User: The target is ferrous iron transport protein A from Peptococcus. What site does this 70-residue minibinder cover?

Target: MSFLQGTAEDAIDATSTVNQVGMRVPLMQVQRGETVRVVKIGGRDATRRHLTELGFVPDAAVTVVTESNGNLICEVKGVRIGLDTELAKRITVIV

Starting binder: STLHIDARIPEELRSGGNIYRLTLRDEDGKTRDFLFPFSSPSAATIDIDLPAEELPGPGGDYTVEVEVEN

Co-folded model of the target and the binder:
């Protein structure tokens, strides 16, 4: 299930000039094999900093490689990153 | 068609803010690396299933090595 479109207000709030069309979802909802773009990273602790250092920054391309038991393996900048459920929940992407 | 990995981080290596590098090695010495950031010291197990496409090569036996990346 995807919300391909909320209200027009959601699309306008993005203020993007590149005609971004999509829905903002947690990374955990992305299907295996898909590549998406990071919108934001939640939290205010060292963990957010680690995710940023690993390449999870706005507009970064992330590919979901596999999912098992709520854990993800994804690829960012050519590196495979394993994320547990708590970390994956912090990453909002646009699909 | 998956390889299950259940690697426990030794307690002396558990620290908030660590990133762990898991190296998966096949019988021919080919490797595939994965980085695991942890949100909490208490999250001390790498427990994941890898599909065949993510394995370093064909084979039946693999070794797993975990070390602190930073």
């Amino acid at each position: 299930m995807s919300f391909l479109q909320g209200t027009a207000e959601d699309a306008i709030d993005a203020t993007s000039t590149v005609n971004q069309v999509g829905m903002r979802v947690p990374l955990m909802q992305v299907q295996r094999g898909e590549t998406v773009r990071v919108v934001k990273i939640g939290g205010r602790d060292a963990t957010r900093r680690h995710l940023t250092e690993l390449g999870f920054v706005p507009d970064a391309a992330v590919t979901v490689v596999t999912e098992s038991n709520g854990n993800l393996i994804c690829e960012v900048k050519g590196v495979r990153i394993g994320l547990d459920t708590e970390l994956a929940k912090r990453i909002t992407v646009i699909v | 068609s998956t390889l299950h990995i259940d690697a426990r981080i030794p307690e002396e290596l558990r620290s908030g803010g660590n990133i762990y590098r898991l190296t998966l090695r096949d019988e021919d010495g080919k490797t595939r690396d994965f980085l695991f950031p942890f949100s909490s010291p208490s999250a001390a197990t790498i427990d994941i299933d890898l599909p065949a496409e993510e394995l370093p090569g064909p084979g039946g036996d693999y070794t797993v090595e975990v070390e602190v990346e930073n």

Advisor: It pairs with a target strand at Arg80 and Gly82 and reaches the helices bearing His50, Leu54 and Leu87. All structures here are predictions, and each effect on binding comes from a computed interface score rather than a measurement. Substitutions always refer to the binder.

User: What happens with p.Arg32Lys, p.Leu35Asn, p.Phe36Leu and p.Asp49Asn?

Advisor: Arg32 meets target Arg80, Leu35 target Val79 and Ile81, Phe36 target Ile73 and Gly82, and Asp49 target Ser68. Predicted binding is far weaker, with no reliable placement. Losing hydrophobic surface on the pairing strand may be responsible.

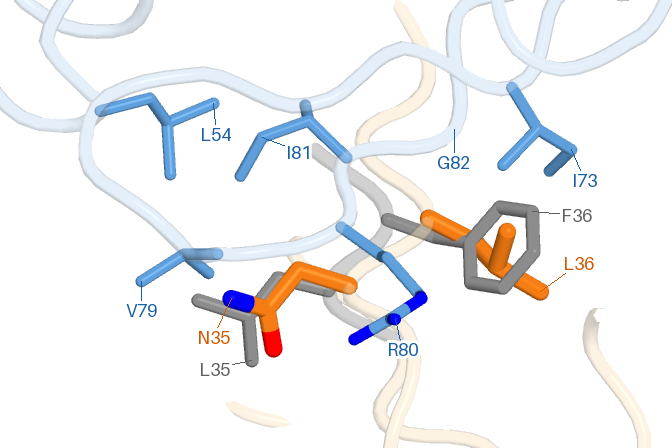
Binder p.Leu35Asn and p.Phe36Leu (old side chains gray, new orange) with target Ile73, Val79 and Ile81 (blue). Throughout, dashed lines are the polar contacts of just the one model drawn; a bond that most other predictions lack is treated as absent in the text.

User: And p.Leu35Tyr, p.Pro51Ile and p.Glu54Trp?

Advisor: Leu35 lies along the target strand, Pro51 touches target Thr66, and Glu54 forms a salt bridge with target Arg80. This candidate is far inferior by the score. Tyr35 keeps the backbone pairing, but the salt bridge and packing against target Ile81 and Thr66 are lost at these positions, plausibly explaining the drop.

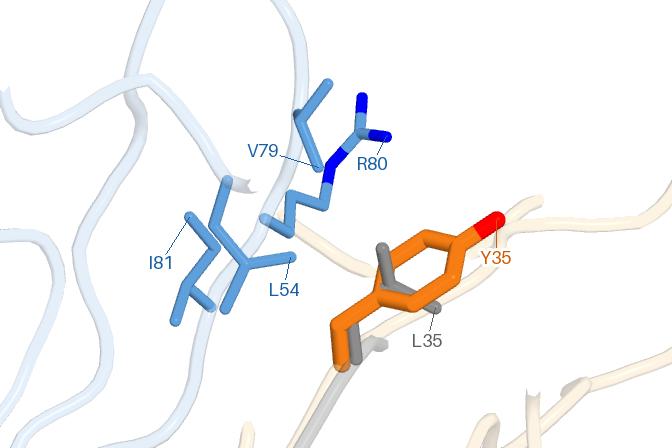
Binder p.Leu35Tyr with target Leu54, Val79 and Ile81.

User: What about p.Phe34Tyr with p.Ile48Tyr?

Advisor: Both original residues rest on target Ile73, Phe34 also on target Arg80. The pair is expected to reduce affinity. Tyr34 keeps its contacts and Tyr48 hydrogen-bonds to target Leu83's backbone, but binder Asp47 loses its bond to target Asn71. Accommodating the hydroxyls may cost more than it returns.

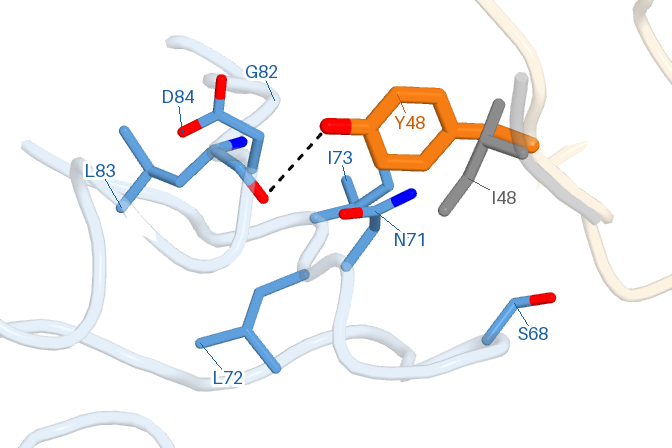
Binder p.Ile48Tyr with target Asn71, Ile73 and Leu83.

User: And p.Ala43Pro with p.Ile48Phe?

Advisor: Ala43 grazes target Asp84, while Ile48 contacts target Ile73. Predicted binding is stronger, and this becomes the working design. Phe48 stays on Ile73, Pro43 has no lasting contact, and binder Ile19 gains target His50. A broader nonpolar face or a stiffer loop could help.

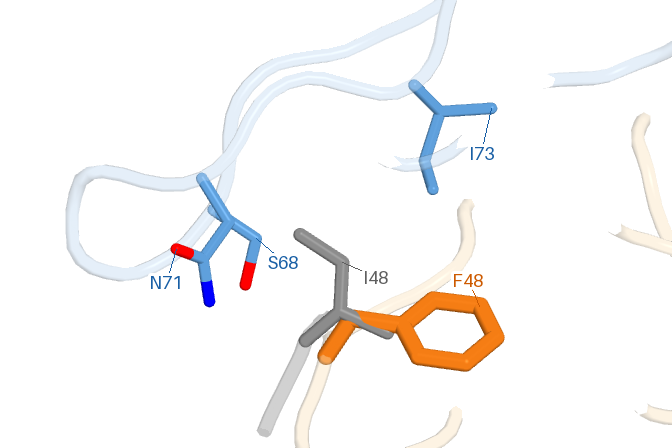
Binder p.Ile48Phe with target Ser68, Asn71 and Ile73.

User: How do p.Gly17Asn, p.Asp33Lys, p.Phe36His and p.Asp49Phe fare?

Advisor: Gly17's backbone bonds to target His50, Asp33 brushes target Arg80, Phe36 covers target Ile73, and Asp49 bonds to target Ser68. The candidate is predicted to bind far more weakly and cannot be placed confidently. Polar histidine may suit the Ile73 surface poorly.

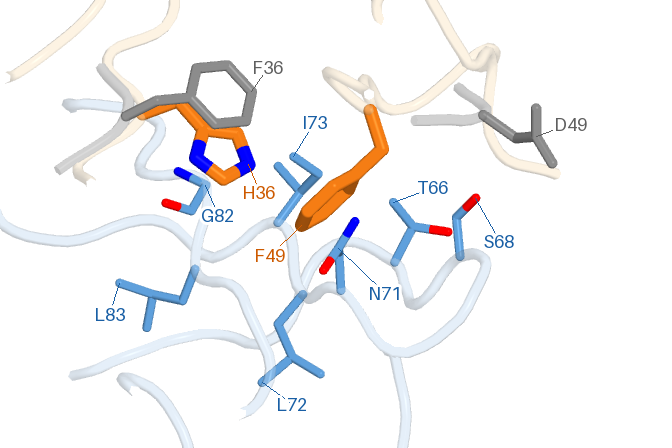
Binder p.Asp49Phe and p.Phe36His, overlaid on the earlier pose, with target Ser68 and Ile73.

User: What of p.Phe38Tyr, p.Asp49Gln and p.Glu54Lys?

Advisor: Phe38 skims target Thr47, Asp84 and Leu87, Asp49 meets target Ser68, and Glu54 pairs with target Arg80. Expected affinity falls sharply, leaving the pose uncertain. Lysine facing arginine probably replaces attraction with repulsion.

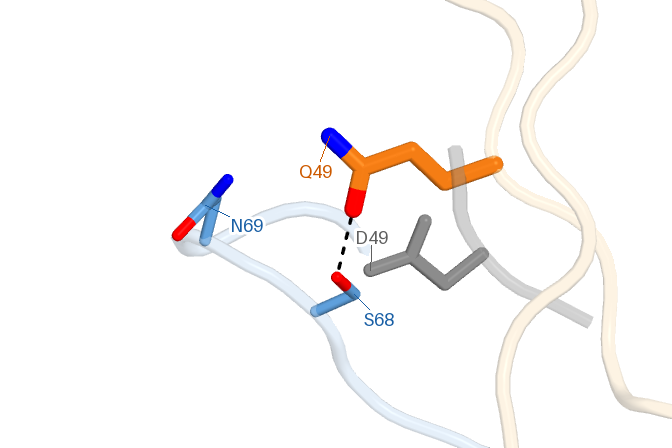
Binder p.Asp49Gln with target Ser68 and Asn69.

User: And p.Arg32Gln, p.Phe38Pro and p.Asp49Ser?

Advisor: Arg32 sits against like-charged target Arg80, Phe38 makes glancing contacts, and Asp49 bonds to target Ser68. Predicted binding is about the same, so the working design stays. Gln32 and Ser49 hardly engage, while Pro38 meets target His50 and binder Ser39 bonds to target Asp84. Gains and losses may cancel.

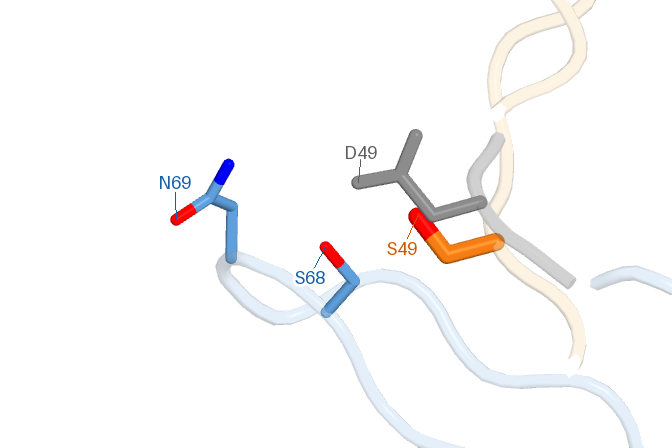
Binder p.Asp49Ser with target Ser68 and Asn69.

User: What follows from p.Ile19Tyr, p.Leu35Gly and p.Phe36Ser?

Advisor: Ile19 touches target His50 and Leu54, Leu35 target Leu54, Val79 and Ile81, and Phe36 target Ile73. Predicted binding is much weaker, without a dependable pose. Glycine and serine remove nonpolar bulk and may loosen the pairing strand.

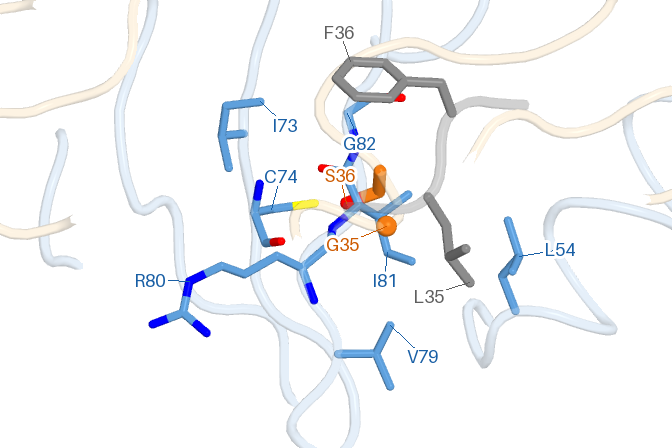
Binder p.Leu35Gly and p.Phe36Ser, overlaid on the earlier pose, with target Ile73, Val79 and Ile81.

User: And p.Pro37Phe with p.Phe38Glu?

Advisor: Pro37 nestles among target Leu54, Ile81, Leu83 and Leu87, and Phe38 grazes target Asp84. The pair is expected to reduce affinity greatly. Phe37 gains a backbone bond to target Gly82, but Glu38 brings negative charge beside Asp84, which may outweigh it.

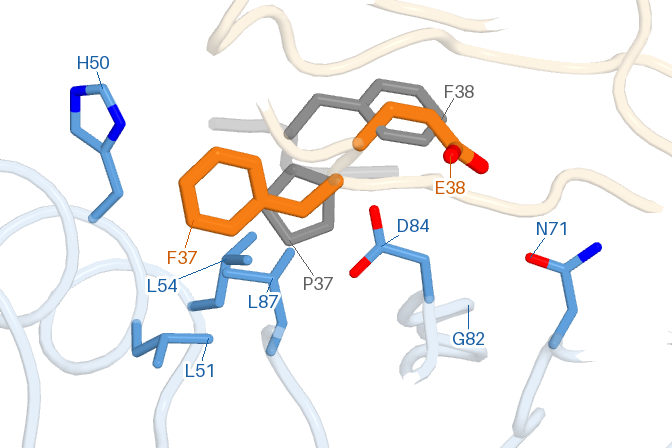
Binder p.Pro37Phe and p.Phe38Glu with target His50, Gly82 and Asp84.

User: What about p.Pro37Leu, p.Glu67Arg and p.Glu69Val?

Advisor: Only Pro37 steadily touches the target, in that same hydrophobic patch. The candidate is predicted to bind more tightly, and all three substitutions carry forward. Leu37 contacts target His50, Leu51, Leu54 and Leu87 and bonds to the Gly82 backbone, while binder Ser39 bonds to target Asp84. Unlike proline, leucine has a backbone NH that can extend strand pairing. That likely helps, although the distant substitutions may contribute.

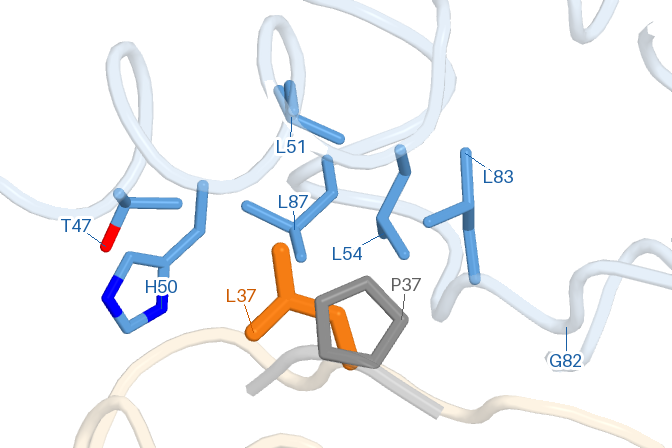
Binder p.Pro37Leu with target Leu51, Leu54, Gly82 and Leu87.

User: And p.Asp33Ser, p.Phe38Leu and p.Glu54Gln?

Advisor: Asp33 brushes target Arg80, Phe38 rests on target Asp84, and Glu54 bridges to Arg80. This is inferior by the score. Ser33 and Leu38 touch only lightly, and Gln54 offers Arg80 a neutral hydrogen bond, probably a poor replacement for charge pairing.

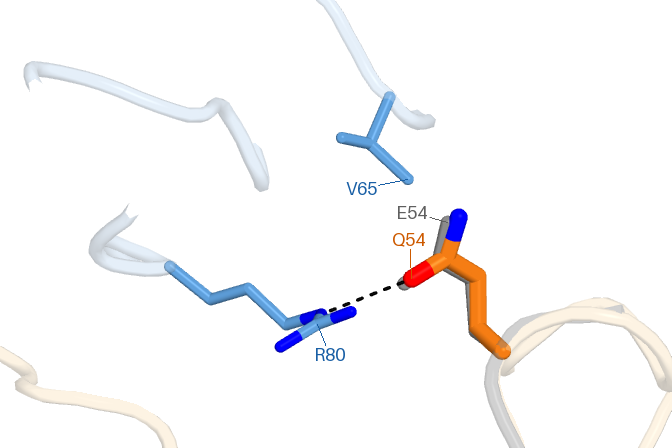
Binder p.Glu54Gln, the old binder overlaid on the new pose, with target Val65 and Arg80.

User: How about p.Leu37Phe, p.Glu54Asn, p.Leu55Ala and p.Val64Ala?

Advisor: Leu37 lies against the target helices and Glu54 against target Val65 and Arg80; the others lack steady contacts. Expected affinity is essentially unchanged, and nothing carries forward. Phe37 adds target Thr47 and binder Asp47 bonds to target Asn69, perhaps offsetting the lost salt bridge. Position 37 evidently has room for a ring.

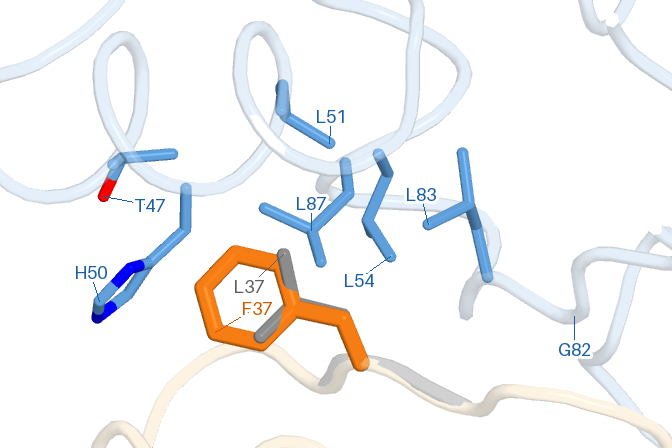
Binder p.Leu37Phe with target Thr47, His50 and Leu87.

User: And p.Arg32Glu, p.Leu37Asp, p.Phe38Asn and p.Ser39Thr?

Advisor: Arg32 adjoins target Arg80, Leu37 the target's helical leucines, and Phe38 and Ser39 target Asp84. Predicted binding is far weaker. Glu32 gains a salt bridge to Arg80 and Thr39 preserves serine's contacts. Asp37 bonds to target His50 but puts a charge among leucines, the likeliest penalty.

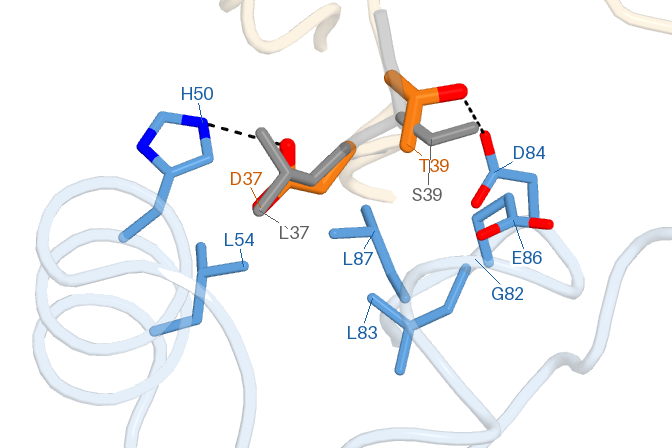
Binder p.Leu37Asp and p.Ser39Thr with target His50, Asp84 and Leu87.

User: What do p.Thr2Ser, p.Arg8Pro, p.Ser42Thr and p.Gly59Ala do?

Advisor: None of the original residues holds a target contact. The candidate is superior by the score and becomes the working design. The replacements also stay off the target, though binder Asp47 gains a bond to target Asn69. Direct contacts at the substituted positions cannot explain the gain.

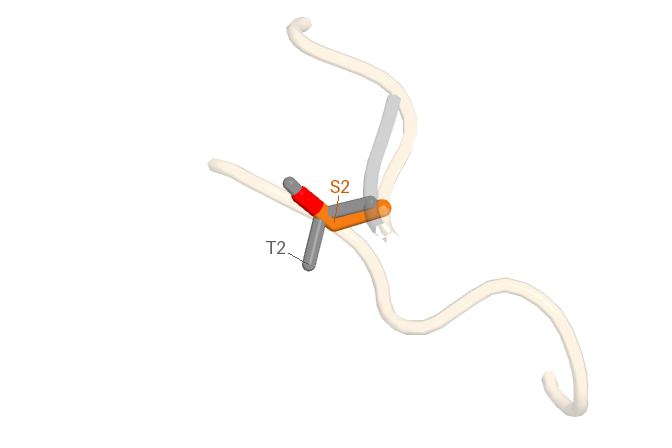
Binder p.Thr2Ser, with no target residue near enough to draw.

User: And p.Gly17Ser, p.Arg32Thr, p.Ser40Arg and p.Phe48Ile?

Advisor: Gly17 bonds to target His50, Arg32 meets target Arg80, Ser40 skims target Glu86, and Phe48 covers target Ile73. Predicted binding holds level, so the working design stands. Ser17 keeps the backbone bond, Thr32 bonds to Arg80, and Ile48 touches target Asn71 and Ile73. Either nonpolar side chain seems workable at 48.

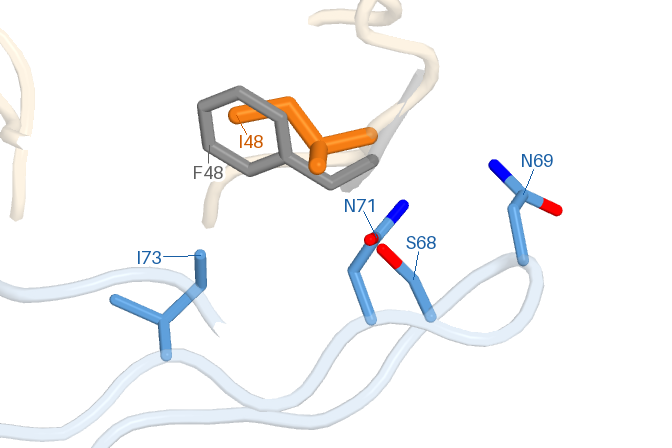
Binder p.Phe48Ile with target Asn71 and Ile73.

User: What about p.Phe36Tyr, p.Phe38His and p.Glu54Arg?

Advisor: Phe36 lies on target Ile73 and Gly82, Phe38 is peripheral, and Glu54 pairs with target Arg80. These are expected to reduce affinity greatly, and no trustworthy pose emerges. Two facing arginines may repel, and the added hydroxyl may fit poorly.

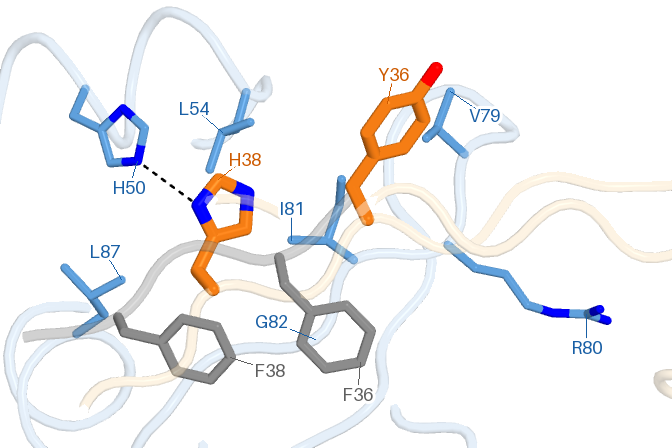
Binder p.Phe36Tyr and p.Phe38His with target His50, Arg80 and Gly82.

User: And p.Gly17His, p.Leu35Phe, p.Ser39His and p.Asp49Leu?

Advisor: Gly17 bonds to target His50, Leu35 to the target strand, Ser39 to target Asp84 and Glu86, and Asp49 to target Ser68. The score is about even, and none is adopted. Phe35 keeps target Val79 but loses Leu54 and Ile81. Backbone bonds survive at every substituted position, which may explain the tolerance.

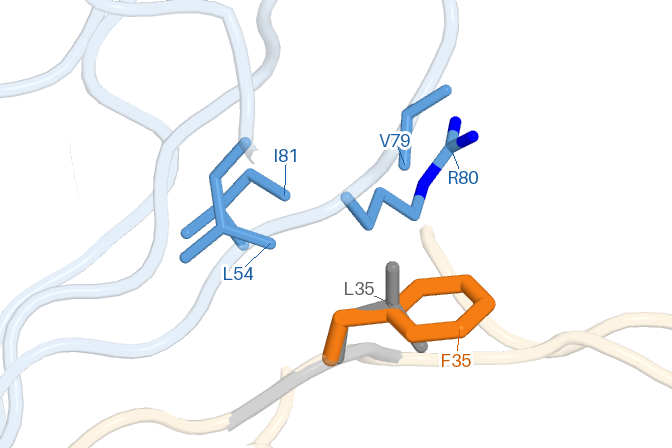
Binder p.Leu35Phe with target Leu54, Val79 and Ile81.

User: How does p.Phe36Leu with p.Glu54Asp fare?

Advisor: Phe36 covers target Ile73 and Gly82, and Glu54 meets target Val65 and Arg80. This candidate is predicted to bind more weakly. The pose shifts, with Asp54 keeping the salt bridge and Leu36 losing Ile73. The smaller side chains may lack the necessary reach.

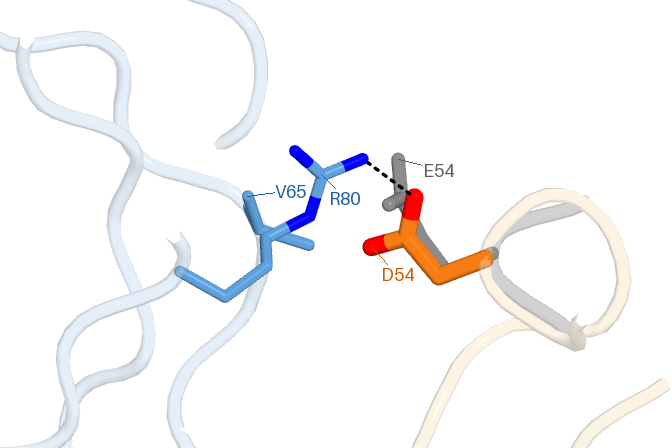
Binder p.Glu54Asp with target Val65 and Arg80.

User: And p.Ser2Thr, p.Asp47Asn and p.Val64Ala?

Advisor: Only Asp47 has steady partners, target Asn69 and Asn71. Predicted affinity hardly moves, and the working design remains. Asn47 makes the same hydrogen bonds, suggesting that charge is unnecessary here.

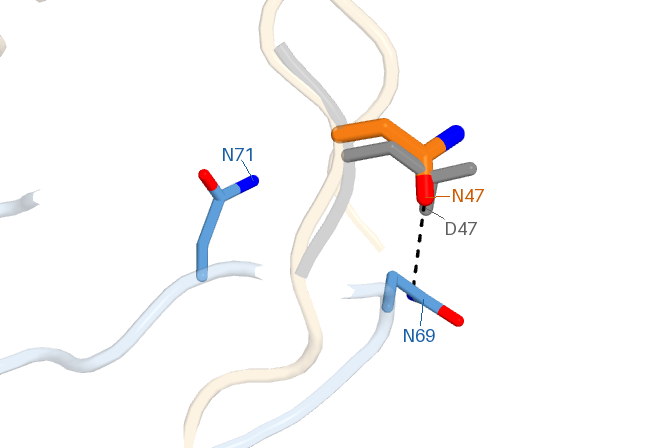
Binder p.Asp47Asn with target Asn69 and Asn71.

User: Which design comes out best, and what does this target want?

Advisor: The best carries p.Thr2Ser, p.Arg8Pro, p.Pro37Leu, p.Ser42Thr, p.Ala43Pro, p.Ile48Phe, p.Gly59Ala, p.Glu67Arg and p.Glu69Val. Its predicted binding is far stronger than the starting binder's, with a confidently modelled interface.

Final binder: SSLHIDAPIPEELRSGGNIYRLTLRDEDGKTRDFLFLFSSPTPATIDFDLPAEELPGPAGDYTVEVRVVN

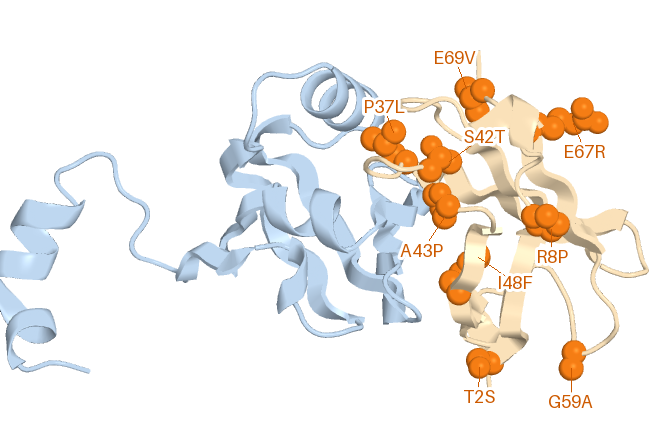
The final complex, with the target pale blue, the binder pale orange and side chains differing from the start as orange spheres.

The predictions favor a binder strand whose positions 35 and 37 pair with the backbone of target Arg80 and Gly82. Its side chains are best kept hydrophobic: Phe34 and Phe36 over target Ile73, leucine or phenylalanine at 35 against target Val79, and either at 37 against the helical leucines. Around this core they favor a nonpolar residue at 48, hydrogen bonding from 39 to target Asp84 and from 47 to target Asn69 and Asn71, and glutamate at 54 facing target Arg80.

They disfavor candidates with small or polar residues at binder positions 35 and 36, negative charge at 37 or 38, or positive charge at 54. Because the substitutions come in groups, each of these preferences is an inference.